Mutations in a nanobody designed against a Staphylococcus aureus FIVAR domain-containing protein

Target, the FIVAR domain-containing protein: KAQVTSAGRVSAANGVEHTATELNTAMTALKRAIADKAETKASGNYVNVDANKRQAYDEKVTAAENIVSGTPTPTLTPSDVTNAETQVTNAKTQLNGNHNLEVAKQ

Starting nanobody (numbered sequentially, as is the target): EVQLVESGGGLVQPGGSLRLSCTASGMIYRIELAGWYRQAPGNQRELAATIIESGKAAYADSVKGRFTISRDKNTVYLQMNSLKPEDTAVYYCHLDADGLGNLAGHYWGQGTQVTVSS

A model of the two together, with the target as the first chain:
């Protein structure tokens, strides 16, 4: 019975370390996904895309920036951080204002 | 408090030119991205031009070759040449300025009217 308590504490400590590492990895990926925001917004693909697709990119980037800054509260769930990264990446691929056919040929 | 002061609008004949300016006041330390949007009555606000800190700029196809966006410190300019009646709109300055509190600073001017009419 004391053995079960000790094993439970070890398992909990390993879980906390795994979650913290997973969160750090996800945050690094999110920061990378928004790192080119300025270059993207100074491109023909952004300026000439449909307004709704431009707005979607802006909203996902803003949500990602809030996660990175911890605003209004820190995001502690790695999957929520990864979901935000995916949403930025997907919205960015929809920015096709210059070369819709060029993107399709790649 | 951050305020954007826009100027340079007015009434002009087709083929004429106007220079819009947008000056950020207050505690803005760095403008990462600036843009000029415009909105004609009954339409959605559309993006006409953007510029980033490096000086790289992009333009809507409808204004390319006629409009030039530029910047100097906390002031952003839009030189508008060969103006057409379809350029008639309220023009809004937009800034994405880092370092203002805990949020990415997205600021809008109140708009300046540009009217191109014979």
């Amino acid at each position: 019975k004391a053995q079960v308590t000790s094993a439970g504490r070890v398992s909990a400590a390993n879980g906390v370390e795994h979650t913290a590492t997973e969160l750090n990895t996800a945050m690094t990926a999110l920061k990378r996904a928004i790192a080119d925001k300025a270059e993207t917004k100074a491109s023909g693909n952004y300026v000439n895309v449909d307004a709704n697709k431009r707005q979607a990119y802006d909203e996902k980037v803003t949500a990602a920036e809030n996660i990175v800054s911890g605003t209004p509260t820190p995001t502690l769930t790695p999957s929520d951080v990864t979901n935000a990264e995916t949403q930025v990446t997907n919205a960015k691929t929809q920015l096709n204002g210059n070369h819709n056919l060029e993107v399709a040929k790649q | 408090e951050v305020q954007l002061v826009e100027s340079g609008g007015g009434l002009v004949q087709p083929g004429g030119s106007l220079r819009l300016s947008c000056t950020a006041s207050g505690m803005i330390y760095r403008i990462e991205l600036a843009g000029w949007y415009r909105q004609a009555p009954g339409n959605q606000r559309e993006l006409a031009a953007t510029i980033i800190e490096s000086g790289k700029a992009a333009y809507a196809d409808s204004v390319k070759g006629r409009f030039t966006i530029s910047r100097d410190k906390n002031t952003v300019y839009l030189q508008m040449n060969s103006l057409k009646p379809e350029d008639t709109a309220v023009y809004y300055c937009h800034l994405d300025a880092d370092g203002l509190g805990n949020l990415a600073g997205h600021y809008w001017g109140q708009g300046t009217q540009v009217t191109v009419s014979s």

All structures and binding outcomes described here are computed predictions, and none has been measured.

(1) The first mutant combines L33W and K56Y. Nanobody Leu33, in CDR1, packs against target Lys41, while Lys56, in CDR2, forms a salt bridge with target Glu39 and rests on Ala42. Relative to the starting design, the mutant is predicted to bind far worse. It has no reliable modeled pose. Two aromatic rings may crowd the interface, and tyrosine cannot keep the salt bridge, but the effects cannot be separated. The starting design remains the running best.

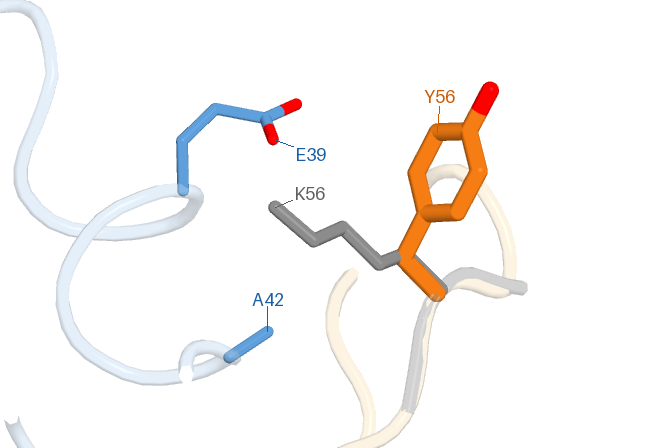
K56Y on the earlier design's pose near target Glu39 and Ala42, with the old side chain gray, the new one orange and target residues blue. In every panel, a dashed line is a polar contact in that particular model; only those that persist from model to model count as bonds in the text.

(2) This mutant combines I52A and N102R. Nanobody Ile52, in CDR2, packs against target Ala38, Glu39 and Ala42; Asn102, in CDR3, has no persistent target contact. Our calculations indicate that the pair favors complex formation. Ala52 keeps only the Ala38 contact, and Arg102 makes no lasting one. Elsewhere, nanobody Leu33 gains target Ala38, nanobody Ser54 hydrogen-bonds to target Glu39, and nanobody Lys56 trades its salt bridge for packing against target Ser43. The smaller residue at 52 may let CDR2 settle differently against the helix, although a contribution from Arg102 cannot be excluded. Both mutations enter the running best.

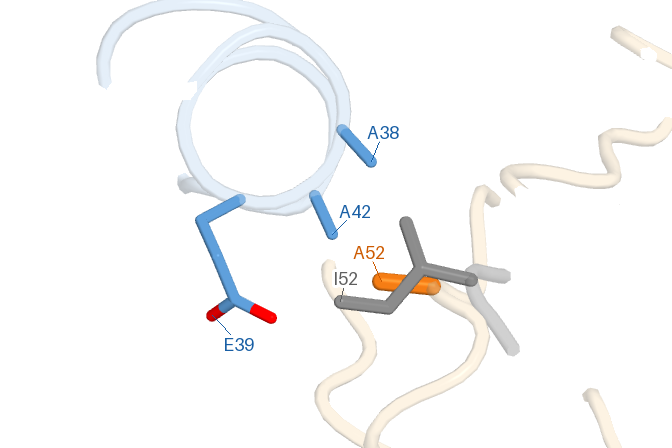
I52A beside target Ala38, Glu39 and Ala42.

(3) A52S and K56R alter two CDR2 residues: Ala52 packs against target Ala38, and Lys56 against target Ala42 and Ser43. With this mutant, interaction with the target is expected to be disfavored. Ser52 only grazes target Ala38 and Ala42. Arg56 keeps the lysine's packing and adds a salt bridge to Glu39 and a hydrogen bond to the Ala42 backbone. A polar hydroxyl may suit this alanine-rich surface poorly, but neither mutation is isolated. Despite the added polar contacts, the running best stands.

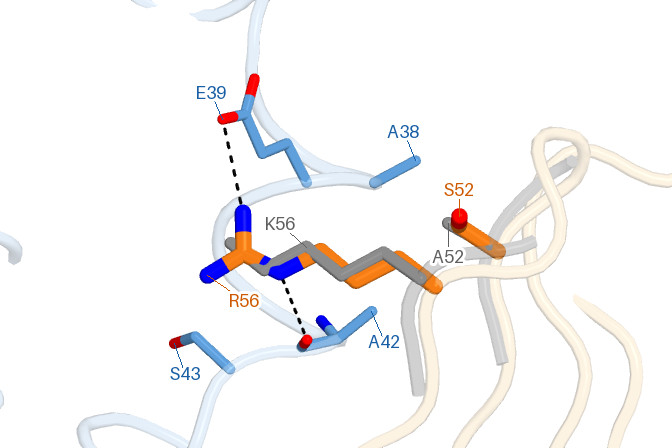
K56R and A52S with target Ala38, Glu39, Ala42 and Ser43.

(4) K56M is paired with D96Y. Nanobody Lys56 lies against target Ala42 and Ser43, and Asp96, in CDR3, forms a salt bridge with target Lys37. In essence, the pair pushes predicted binding sharply downward. No dependable pose emerges. Both mutations remove a charge complementary to the nearby target surface, and tyrosine also adds bulk, so either could be responsible. Neither is retained.

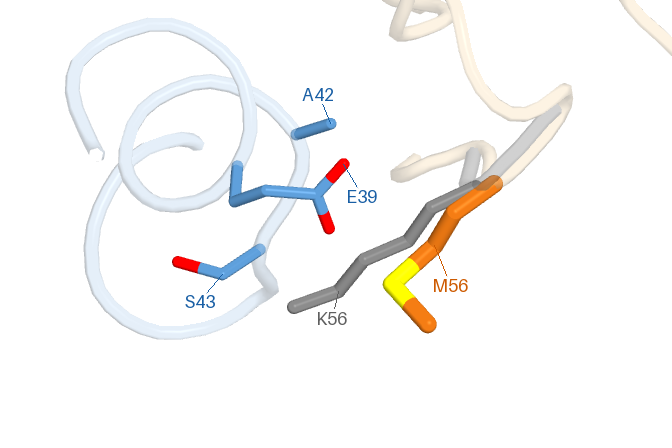
K56M, placed on the earlier design's pose, near target Glu39, Ala42 and Ser43.

(5) This mutant carries L33F and A52S. Nanobody Leu33 packs against target Ala38 and Lys41, and nanobody Ala52 also touches Ala38. Relative to the running best, it is predicted to bind much worse. Phe33 contacts only target Lys41, Ser52 merely brushes target Ala42, and nanobody Lys56 loses target Ser43. Neither mutated position now packs against Ala38, which may account for the decline. Both mutations are discarded.

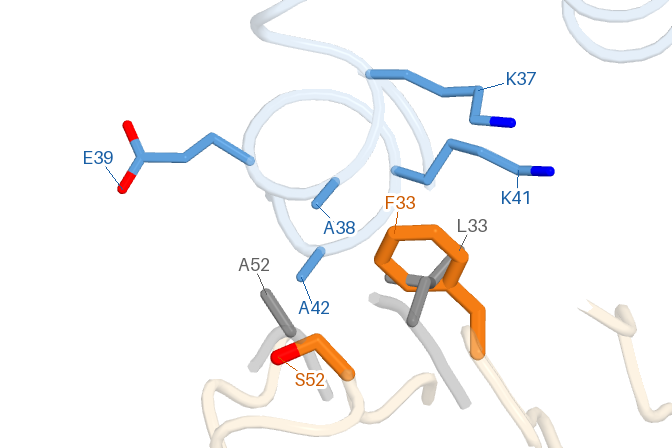
L33F and A52S with target Lys37, Ala38, Glu39, Lys41 and Ala42.

(6) A58I changes a CDR2 alanine that sits against target Ala42, Ser43 and Val47, where a short loop joins two helices. Our calculations indicate that the mutation strongly disfavors complex formation. The complex cannot be modeled with confidence. Isoleucine is hydrophobic like alanine but larger and branched, so the likely explanation is a lack of room. Ala58 stays.

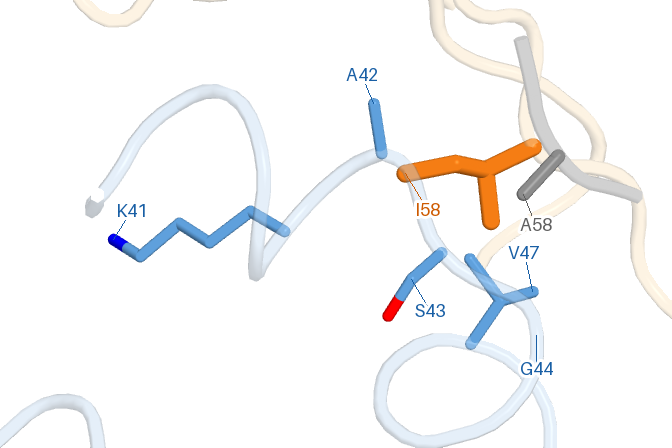
A58I on the earlier design's pose, beside target Ala42, Ser43, Gly44 and Val47.

(7) L33M replaces the CDR1 leucine that packs against target Ala38 and Lys41. Under this mutation, interaction with the target is predicted to be heavily disfavored, and no reliable pose is found. Methionine has about the volume of leucine but is longer, unbranched and more flexible. Shape therefore appears to matter here in addition to hydrophobicity. The running best is unchanged.

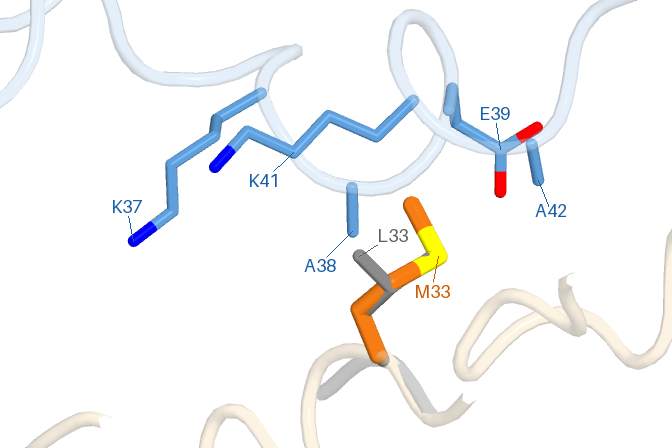
L33M laid onto the earlier design's pose near target Lys37, Ala38, Lys41 and Ala42.

(8) E32Q and L33E change adjacent CDR1 residues. In the running best, Glu32 only skims target Lys37 and Ala38, while Leu33 packs against target Ala38 and Lys41. Together the mutations drive computed binding far downward, leaving no trustworthy pose. Glutamate at 33 could in principle pair with target Lys41, but it puts a charge where a nonpolar side chain lay against the helix. Losing the charge at 32 may also matter. Neither mutation is kept.

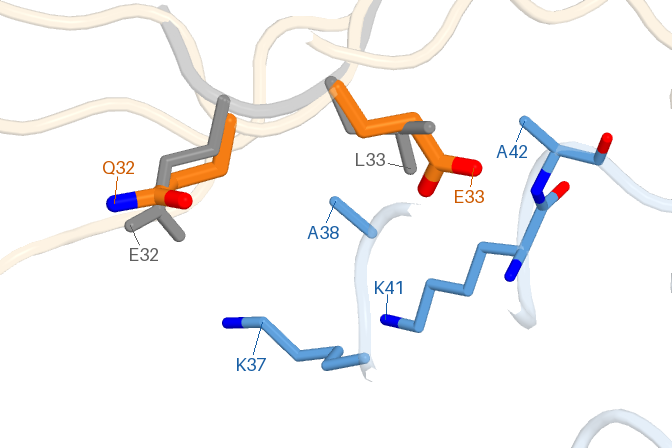
L33E and E32Q on the earlier design's pose, with target Lys37, Ala38, Lys41 and Ala42.

(9) K56R is combined with D96A. Nanobody Lys56 contacts target Ala42 and Ser43, and nanobody Asp96 pairs with target Lys37. Compared with the running best, the mutant is expected to bind far worse. Its placement on the target is uncertain. Arg56 was compatible with a defined pose in mutant 3, so suspicion falls mainly on the lost Asp96 salt bridge, though this pair does not isolate it. Both mutations are dropped.

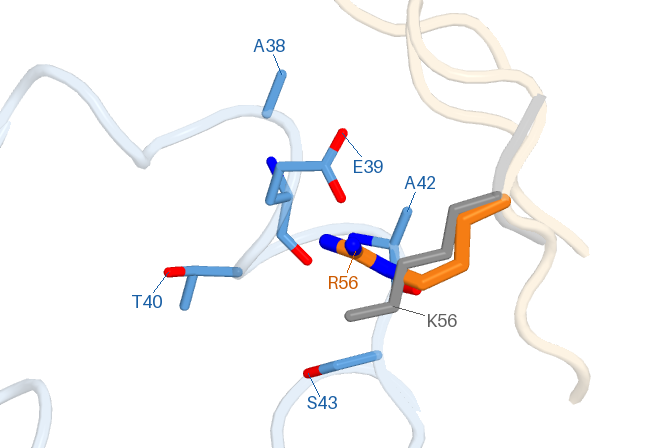
K56R, set on the earlier design's pose, near target Ala38, Glu39, Ala42 and Ser43.

(10) D96K, on its own, reverses the charge of the CDR3 residue that forms a salt bridge with target Lys37. Our calculations indicate that this greatly disfavors complex formation, and they yield no confident pose. A lysine here would face target Lys37, with Lys41 nearby, probably turning attraction into repulsion. This agrees with the earlier mutants lacking the aspartate, and Asp96 is retained.

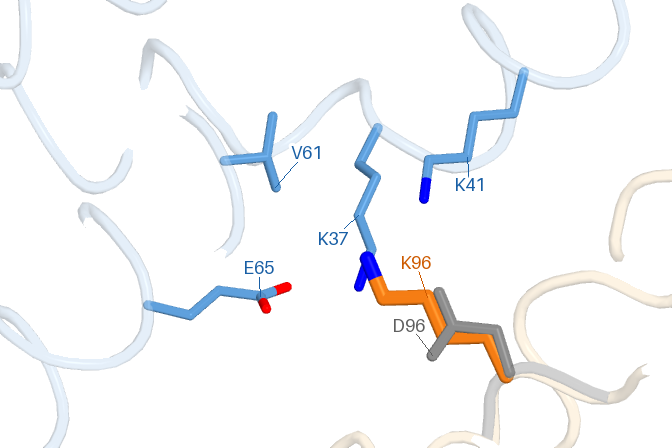
D96K on the earlier design's pose among target Lys37, Lys41, Val61 and Glu65.

(11) S54Y replaces the CDR2 serine that hydrogen-bonds to target Glu39. Under this mutation, the predicted interaction is strongly disfavored. No convincing complex is obtained. Tyrosine also has a hydroxyl, but carries it much farther from the backbone on a rigid ring, so it probably cannot reproduce the serine's bond. The running best keeps Ser54.

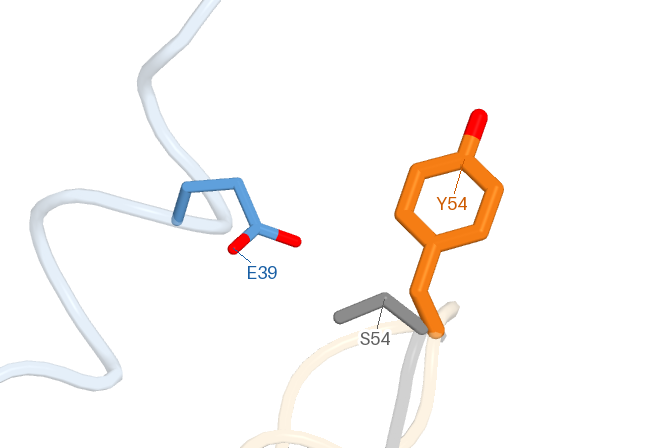
S54Y laid onto the earlier design's pose beside target Glu39.

(12) This mutant combines L33A and H106W. Nanobody Leu33 rests on target Ala38 and Lys41; His106, in CDR3, has no consistent target contact. The pair lowers predicted binding by a wide margin, and the pose is unresolved. Alanine may be too short to fill the space against the helix, while tryptophan could disturb the conformation of CDR3. Their contributions cannot be distinguished, and neither is carried forward.

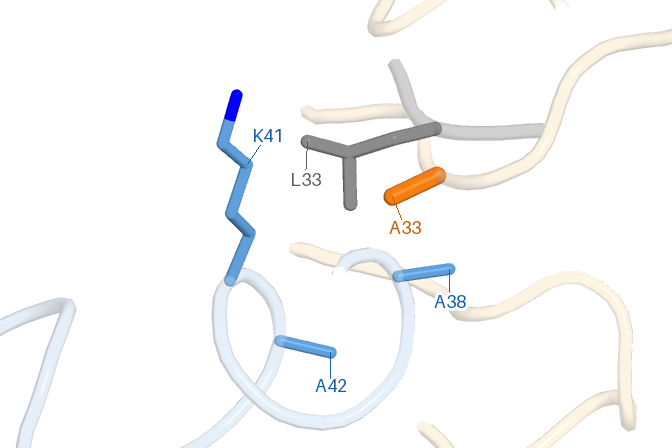
L33A with target Ala38, Lys41 and Ala42.

(13) I51F and K56R both lie in CDR2. Ile51 has only marginal contact with target Ala42, while Lys56 packs against target Ala42 and Ser43. Relative to the running best, the mutant is predicted to bind much worse. The pose shifts, and Phe51 makes no sustained target contact. Arg56 packs against target Ala42 and hydrogen-bonds to its backbone, but lacks the Ser43 contact and the Glu39 salt bridge seen in mutant 3. The larger ring may reshape CDR2 from within, although it is not tested alone. The running best stands.

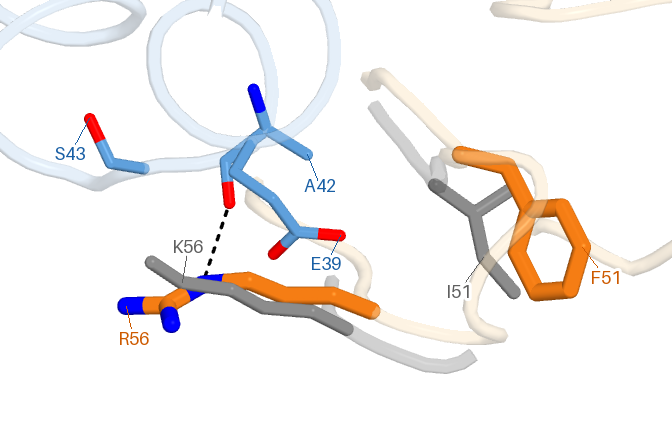
K56R and I51F near target Glu39, Ala42 and Ser43.

(14) Here K56R accompanies D96S, changing the nanobody lysine beside target Ala42 and Ser43 and the aspartate paired with target Lys37. Our calculations indicate that the combination strongly disfavors complex formation. No reliable pose results. Serine is small and polar but uncharged, so the result is consistent with a need for negative charge at 96, with the caveat that Arg56 is also present. Neither mutation is adopted.

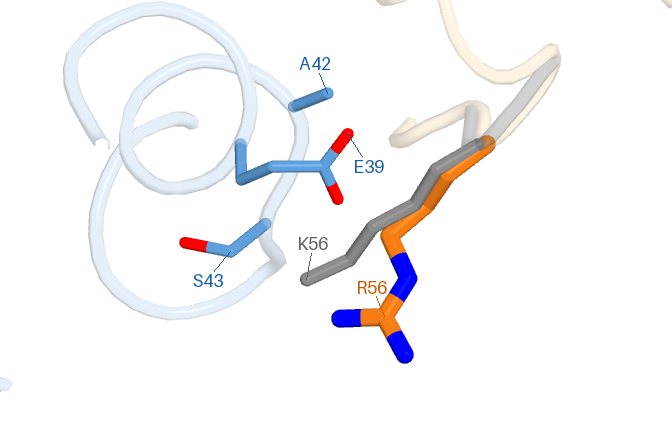
K56R on the earlier design's pose, with target Glu39, Ala42 and Ser43.

(15) L33F is paired with S54G. Nanobody Leu33 packs against target Ala38 and Lys41, and nanobody Ser54 hydrogen-bonds to target Glu39. With this mutant, interaction is expected to be far less favorable, and the modeled complex is ill defined. Phenylalanine may fit poorly, as mutant 5 suggested, while glycine removes the hydroxyl and may loosen CDR2. Either could explain the result, and both are set aside.

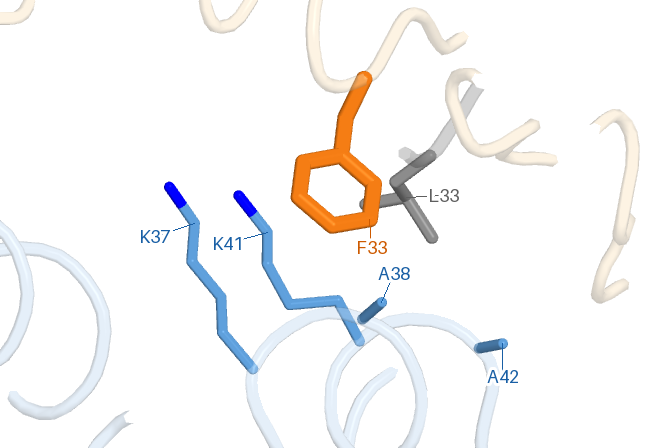
L33F beside target Lys37, Ala38, Lys41 and Ala42.

(16) This mutant carries A57F and D96M. Nanobody Ala57, in CDR2, lies just within reach of target Ala42, and nanobody Asp96 forms the salt bridge to target Lys37. In essence, the pair sends predicted binding steeply downward. No dependable pose is found. Methionine cannot pair with lysine, and the decline matches every other replacement of Asp96, so little can be inferred about Phe57. The running best is unaltered.

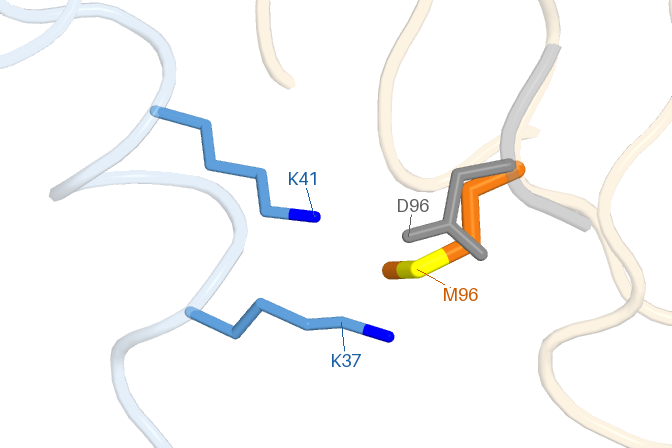
D96M placed on the earlier design's pose near target Lys37 and Lys41.

(17) S54A removes only the hydroxyl of the CDR2 serine that hydrogen-bonds to target Glu39. Relative to the running best, the mutant is predicted to bind far worse, and it cannot be placed confidently on the target. Since alanine adds no bulk, crowding is an unlikely cause. Together with the tyrosine and glycine mutants, this points to the short hydrogen-bonding side chain as the useful feature. Ser54 stays.

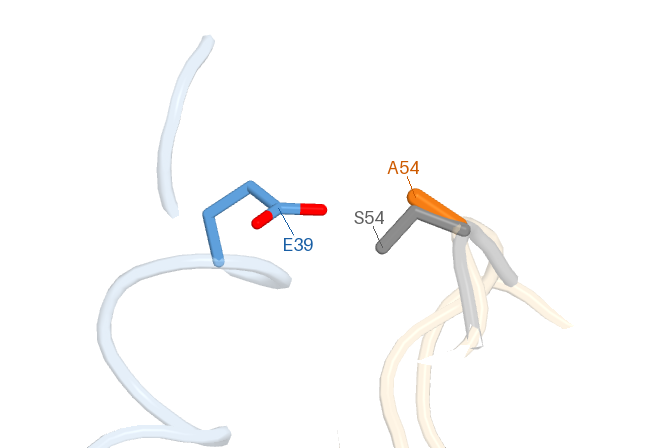
S54A on the earlier design's pose beside target Glu39.

(18) L33V shortens the CDR1 side chain that packs against target Ala38 and Lys41. Our calculations indicate that the mutation favors complex formation. Val33 keeps both contacts, and nanobody Asp96 gains a second salt bridge, to target Lys41. These changes apparently outweigh nanobody Lys56 losing target Ser43 and nanobody Glu32 approaching the like-charged target Glu65. A compact, branched side chain may preserve the packing while leaving Lys41 room to reach Asp96. That would fit the poor predictions for mutants with longer, bulkier, charged or very small residues here. L33V joins the running best.

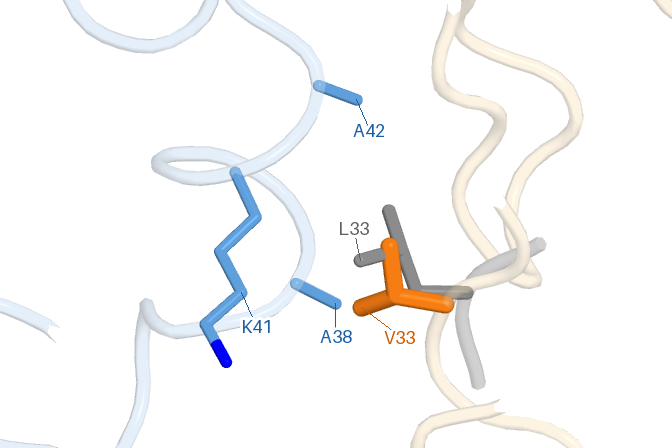
L33V with target Ala38, Lys41 and Ala42.

(19) T50R and Y59F both alter CDR2. Thr50 hydrogen-bonds to the backbone of target Lys41 and packs against target Val47; Tyr59 uses its own backbone to hydrogen-bond to target Asn48. Under this pair, the computed interaction is strongly disfavored. Phe59 preserves the Asn48 bond. Arg50 packs against target Lys41 and Val47, but loses the hydrogen bond and brings a positive charge close to the lysine. T50R is thus the likelier cause, though it is not isolated. Neither mutation is kept.

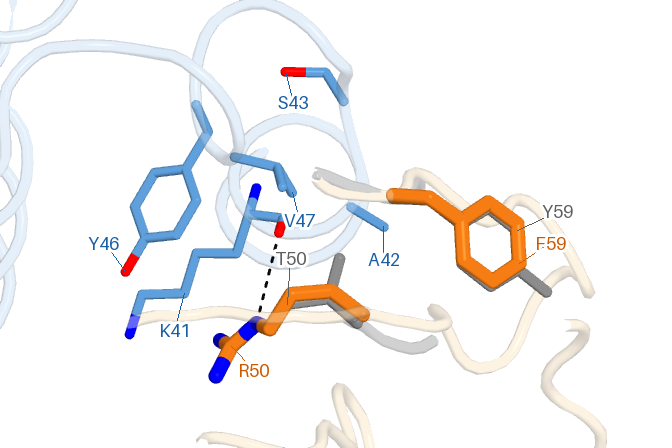
T50R and Y59F with target Lys41, Ala42, Ser43, Tyr46 and Val47.

The best design overall is mutant 18, which carries L33V, I52A and N102R. It has a confidently modeled interface and is predicted to bind far better than the starting nanobody.

Final sequence: EVQLVESGGGLVQPGGSLRLSCTASGMIYRIEVAGWYRQAPGNQRELAATIAESGKAAYADSVKGRFTISRDKNTVYLQMNSLKPEDTAVYYCHLDADGLGRLAGHYWGQGTQVTVSS

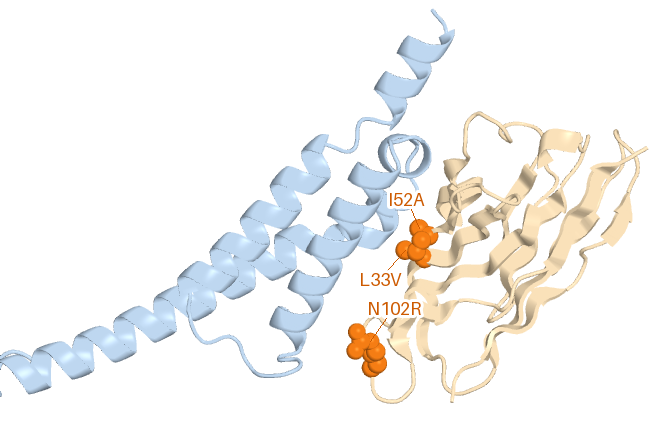
The whole final complex, with the target pale blue, the nanobody pale orange and the side chains that differ from the start as orange spheres.

The predictions favor a binder that fits closely along target Lys37 to Asn48 and complements its charges. Nanobody position 96 is best served by aspartate, which pairs with target Lys37 and Lys41. Nanobody Glu32 also pairs with Lys37, although both acids lie near target Glu65. Position 54 favors serine, for its hydrogen bond to target Glu39. The nonpolar contacts favor compact side chains: valine at 33 against target Ala38 and Lys41, alanine at 58 against target Ala42, Ser43 and Val47, and, less certainly, alanine at 52 against target Ala38.

Thr50 and Lys56 in the nanobody appear worth keeping, although each was changed only alongside another mutation. Nanobody Leu47 packs against target Tyr46, Val47 and Arg54, and the backbones of nanobody Tyr59 and Asp61 bond to target Asn48. In CDR3, Ala104 contacts target Glu65 and His106 hydrogen-bonds to target Thr62. None of these further contacts is tested in isolation, and Arg102 has no evident role at the interface.

The predictions argue against long or aromatic side chains at 33, added bulk at 58, replacing the serine at 54, removing the negative charge at 96, and placing positive charge beside target Lys37 or Lys41.